Designing a helical minibinder for an acidic surface of a UPF0158 family protein

A surface crowded with carboxylates is difficult to bind. These groups are well solvated, and a partner that strips away their water must compensate with suitable charges or hydrogen bonds. The target here, a UPF0158 family protein from Proteinivorax (possibly a single domain of it), presented such a surface, interspersed with a few hydrophobic and basic side chains. The binder was a helical protein of 87 residues.

Target sequence: MSVVASLDEIVEAMELQSDDDSPYLSLKTGEVVVLSAEDIRHAENEEGIATLPDWQKDSVEIAQEVIKDEEENYIPLPSEFVIHEYSIMEAFCYNQEVNIRNQLLNSIQGRGAFRRFKDDIIRFGIADKWYKYKEEALKDIAIQWCKSHNIKYN

Starting binder sequence: MDFEELLKIAIKIFKELNKEKKYKYKKKYKDNKVLRRLVKLLYRIKNSGDDDGFYDLRYYLKTQLKKMGGKFKPEDIDEKIEEMKKL

All structures and binding outcomes described here were predicted computationally, and none was measured. Each mutant was made from, and compared with, the best design up to that point, called the parent.

1. Y55W changed a residue in binder helix 4. Tyr55 lay against the target's Lys118 and Ile122, hydrogen-bonded to Asp119 and made a backbone hydrogen bond with Tyr131. Predicted binding was greatly reduced, and the parent was kept. The mutant could not be placed reliably on the target, so its contacts were unknown. The bulkier indole, which lacks a hydroxyl, may have been a poor fit for the space.

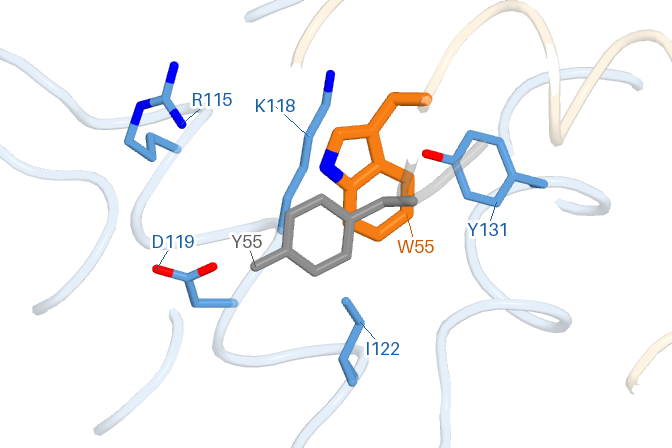
Y55W near target Arg115, Lys118, Asp119, Ile122 and Tyr131, with the old side chain in gray, the new one in orange and target residues in blue. Each close-up shows one of several predicted models, with close polar atoms joined by dashes; the description keeps to bonds found in a majority of the models.

2. Y59H lay one turn along the same helix, where Tyr59 rested on the target's Asp128 and Tyr131. The mutant was predicted to bind better and became the parent. His59 touched the same residues, so the contacts alone did not explain the gain. A smaller, polar ring may have sat more comfortably beside the carboxylate.

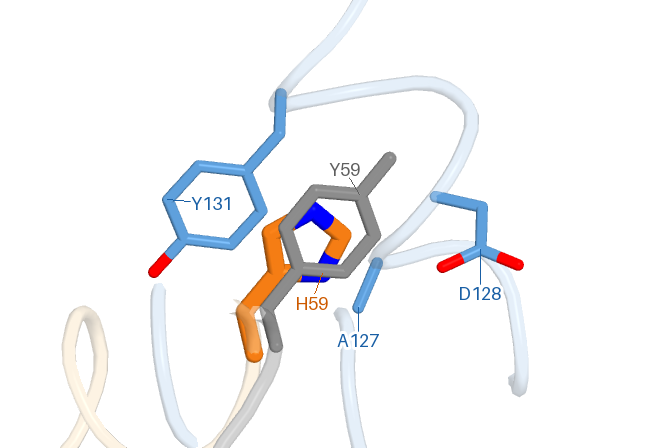
Y59H with target Ala127, Asp128 and Tyr131.

3. N47K/D52N combined substitutions in helices 3 and 4. Asn47 only grazed the target's Ser18, while Asp52 formed a salt bridge with its Arg115. Predicted binding was improved, and both substitutions were carried forward. Lys47 hydrogen-bonded to Ser18 and paired with the target's Asp20 and Asp21, whereas Asn52 kept only marginal contact with Arg115. Elsewhere, binder Lys19 gained bonds to target Ser36 and Asp39, and binder Arg36 and Arg37 let go of Glu12 and Leu16, respectively. An amine beside neighboring carboxylates was a plausible source of the gain, as was the more positive net charge, but neither substitution was tested alone.

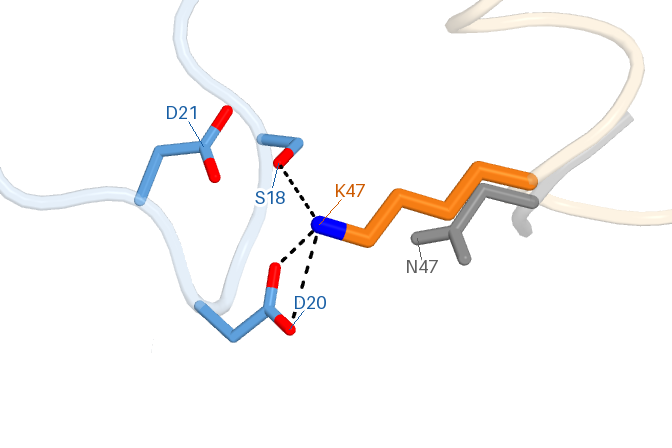
N47K with target Ser18, Asp20 and Asp21.

4. E20D shortened a side chain in helix 2 that leaned on the target's Trp55. The result was a predicted loss, and Glu20 was retained. Asp20 of the binder no longer contacted the indole and lay close to the like charge of target Glu38. Binder Lys19 lost its contacts with Ser36, Asp39 and Trp55, although new ones formed through binder Lys22, Lys24 and Arg36. The extra methylene of glutamate probably provided packing while holding the charge in a more tolerable place.

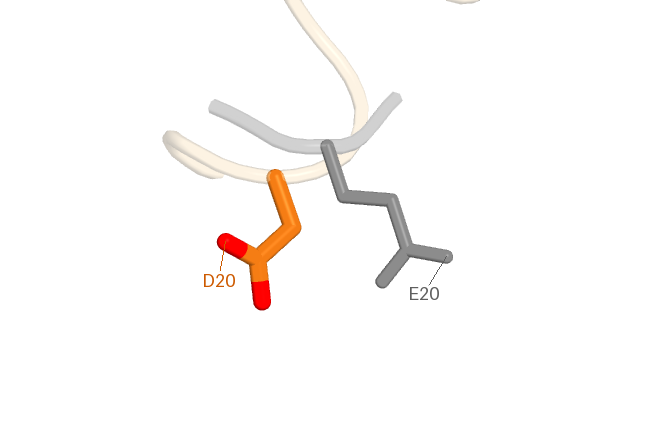
E20D, with the old binder laid onto the new pose and no target residue close enough to be drawn.

5. K22Y replaced a helix 2 lysine that had no stable contact with the target. This mutant was predicted to bind better and took over as the parent. Tyr22 made no stable contact either. Binder Arg37 settled against target Glu12, and binder Tyr55 moved off Arg115, but these small changes offered no clear explanation. Any benefit was presumably indirect, perhaps through the conformation of the binder itself.

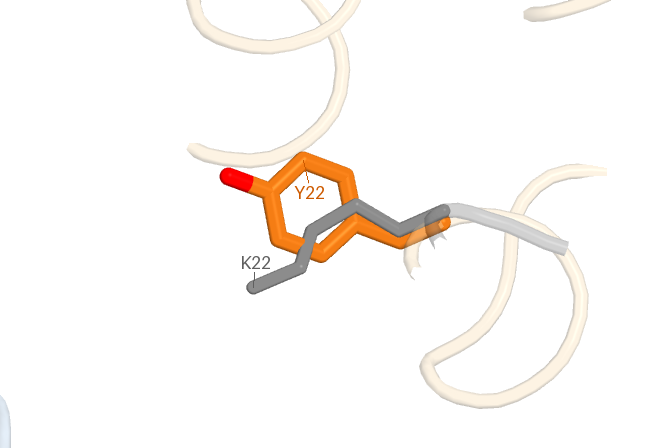
K22Y, with no target residue close enough to be drawn.

6. R44K/S48T made two conservative changes in helix 3. Arg44 lay across the target's Leu16, and Ser48 had no lasting partner. Predicted binding was essentially unchanged, so the parent stood. Lys44 preserved the contact with Leu16, and Thr48 just brushed Ser18. The aliphatic stem of either basic residue could apparently cover the leucine.

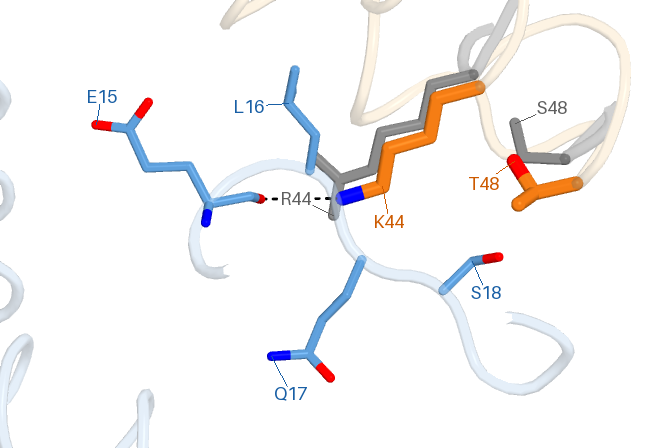
R44K/S48T with target Glu15, Leu16, Gln17 and Ser18.

7. N52D/H59F revisited helix 4, where Asn52 skimmed the target's Arg115 and His59 rested on Asp128 and Tyr131. A large predicted loss followed, and neither substitution was kept. Asp52 restored the salt bridge to Arg115, and Phe59 added target Ala127 to the contacts of the histidine, but binder Tyr55 lost its backbone hydrogen bond with Tyr131. A nonpolar ring beside Asp128 may have been costly, as may an extra negative charge facing an acidic protein. The two effects could not be separated, but the restored salt bridge did not rescue the pair.

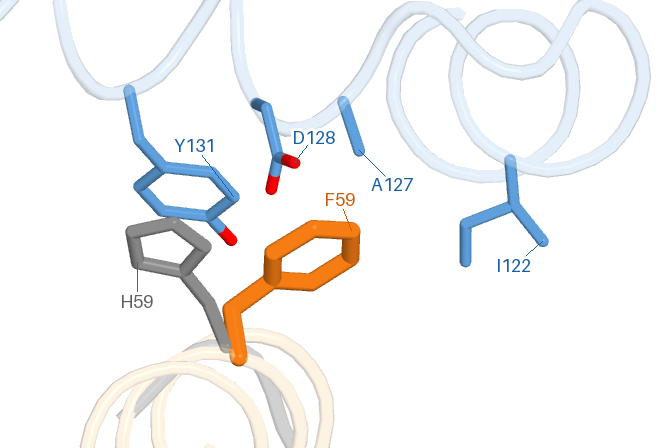
H59F with target Ile122, Ala127, Asp128 and Tyr131.

8. R44K by itself replaced the arginine lying over target Leu16. Predicted binding stayed about level, and Arg44 remained. Lys44 kept the leucine contact and added a hydrogen bond to the backbone of target Glu15, while binder Arg37 lost its packing against Glu12. The new bond, probably exposed to competing water, brought no net advantage.

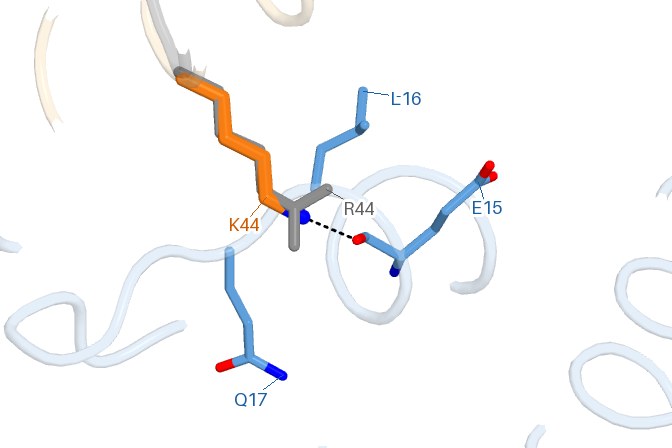
R44K with target Glu15, Leu16 and Gln17.

9. K19R/R44K exchanged basic residues in helices 2 and 3. Lys19 hydrogen-bonded to the target's Ser36, paired with Glu38 and lay against Trp55, while Arg44 covered Leu16. The mutant was predicted to bind about as well as the parent and was not adopted. Arg19 kept the partners of the lysine and also bridged to Asp39, and Lys44 behaved as in mutant 8. Binder Lys47, however, lost its hydrogen bond to Ser18. Both substituted positions seemed to accept either long, positive side chain.

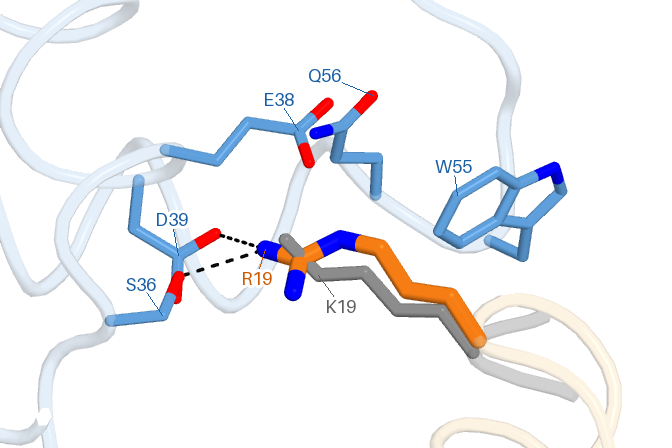
K19R with target Ser36, Glu38, Asp39, Trp55 and Gln56.

10. K40Y put an aromatic ring in helix 3, where Lys40 formed a salt bridge with the target's Glu12 and lay along Leu16. Predicted binding fell sharply, and the lysine was kept. Tyr40 contacted Glu12, Glu15 and Leu16 and hydrogen-bonded to Glu15, but the salt bridge was gone and the binder shifted on the target. Helix 2 found new partners in target Asp21, Leu16 and Val34, at the expense of the Lys19 contacts with Glu38 and Trp55 and the Tyr23 hydrogen bond to Asp39. The charge and slender shape of lysine had probably helped to hold the binder in register.

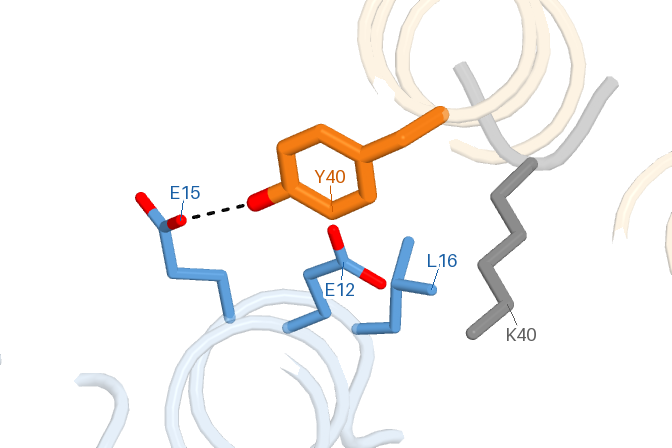
K40Y with target Glu12, Glu15 and Leu16.

11. S48T alone added a methyl group to a helix 3 serine with no steady partner on the target. There was no appreciable predicted change, and Ser48 was retained. Thr48 also stayed free of stable contacts, consistent with a position at the margin of the interface.

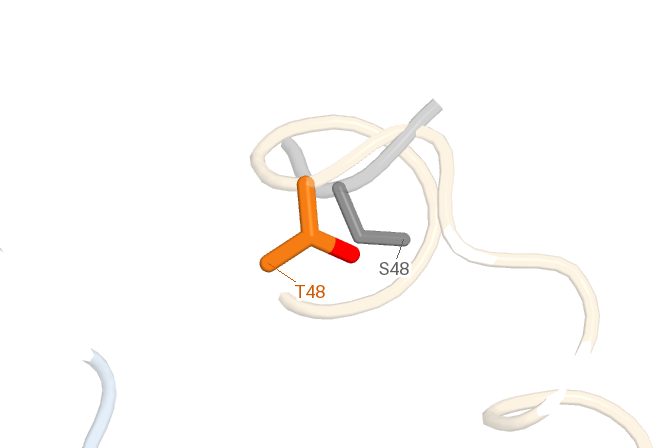
S48T, with no target residue close enough to be drawn.

12. E79K reversed a charge in helix 5, at a residue that did not engage the target. Predicted binding was about the same, leaving the parent in place. Lys79 found no partner. Positive charge added away from the interface appeared to offer little, even against an acidic target.

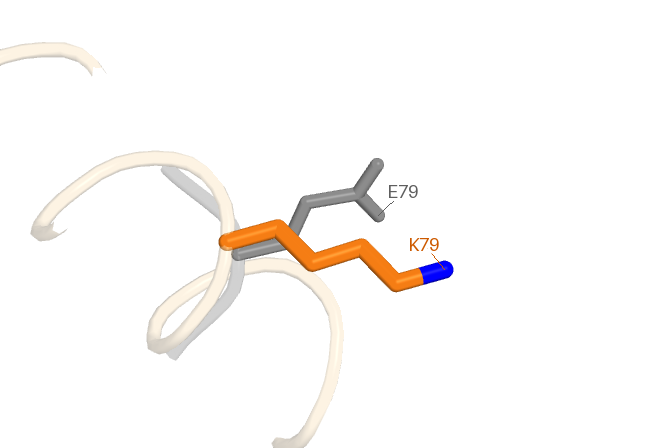
E79K, with no target residue close enough to be drawn.

13. R44K/L65K changed the arginine over target Leu16 together with a helix 4 leucine that made no stable target contact. The outcome was neither a predicted gain nor a loss, and the parent was kept. Lys44 again touched Leu16 and the Glu15 backbone, Lys65 formed no lasting contact, and binder Lys27 lost its salt bridge to target Asp58. As in mutant 12, an unpaired positive charge seemed to add little.

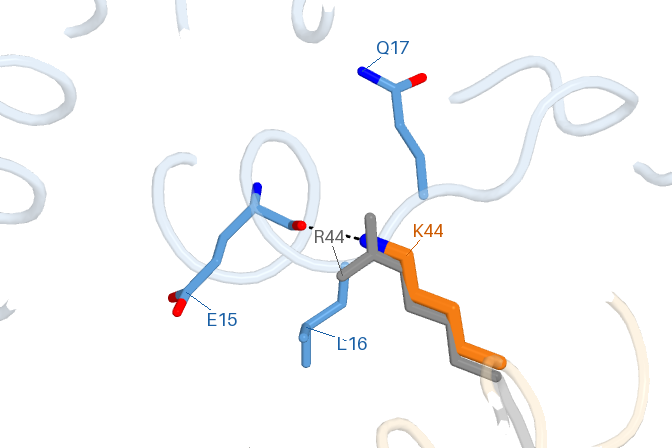
R44K with target Glu15, Leu16 and Gln17.

14. Y55F removed the hydroxyl from binder Tyr55, which nestled among the target's Lys118, Asp119 and Ile122, hydrogen-bonded to Asp119 and made a backbone hydrogen bond with Tyr131. The mutant was predicted to bind worse, so the tyrosine stayed. Phe55 preserved the packing and the backbone bond but lost the hydrogen bond to Asp119. Together with mutant 1, this suggested that the site favored both the size of the tyrosine ring and its hydroxyl.

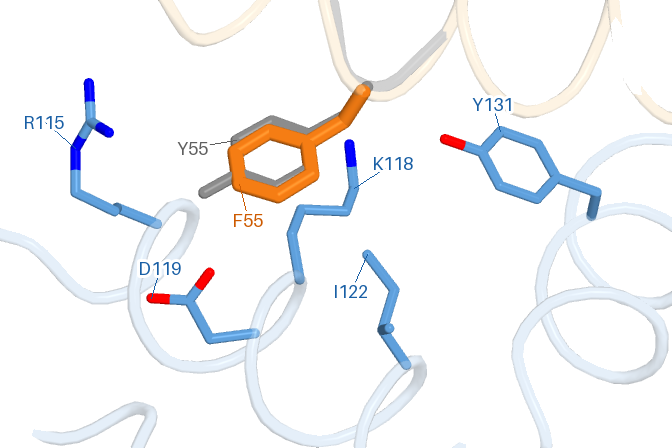
Y55F with target Arg115, Lys118, Asp119, Ile122 and Tyr131.

15. S48T/E79K joined substitutions in helices 3 and 5, at residues that both lacked steady target contacts. Predicted binding was effectively unchanged, and the parent was retained. Thr48 made only glancing contact with target Ser18, and Lys79 remained unpaired. Two individually neutral substitutions were also neutral together.

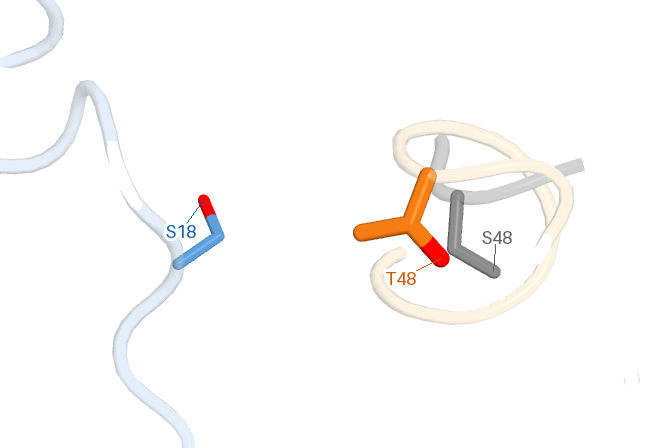
S48T with target Ser18.

The best design overall was mutant 5, which carried K22Y/N47K/D52N/Y59H. It was predicted to bind far better than the starting design, with a confidently modelled interface.

Final binder sequence: MDFEELLKIAIKIFKELNKEKYYKYKKKYKDNKVLRRLVKLLYRIKKSGDDNGFYDLRHYLKTQLKKMGGKFKPEDIDEKIEEMKKL

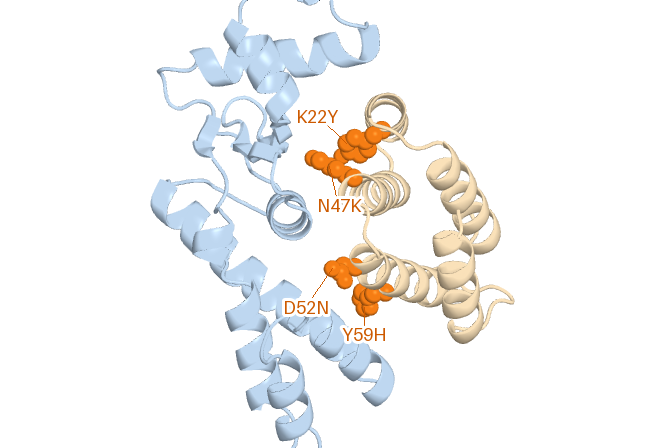
The final complex, with the target in pale blue, the binder in pale orange and side chains that differ from the start as orange spheres.

The predictions favored a binder that met this target with three helices. On helix 2, position 19 accepted lysine or arginine facing target Ser36, Glu38 and Trp55, and position 20 favored glutamate over aspartate against that tryptophan. Binder Tyr23 and Lys27, which were never varied, bonded to target Asp39 and Asp58. Tyrosine was preferred to lysine at position 22, for no evident reason at the interface.

On helix 3, the predictions favored long, basic side chains. Binder Arg37 paired with target Glu12 and Glu15, Lys40 spanned Glu12 and Leu16, and either arginine or lysine at 44 covered Leu16. Lys47, introduced together with a neutral Asn52, reached target Ser18, Asp20 and Asp21.

On helix 4, they favored tyrosine at 55, with its ring against target Lys118 and Ile122 and its hydroxyl to Asp119, and histidine at 59, beside Asp128 and Tyr131. The unvaried binder residues Asp56, Arg58 and Lys66 supported this patch. The predictions argued against tryptophan or phenylalanine at 55, tyrosine at 40, aspartate at 20 and the combination of Asp52 with Phe59, and they gave no reward for positive charge that lacked a partner on the target.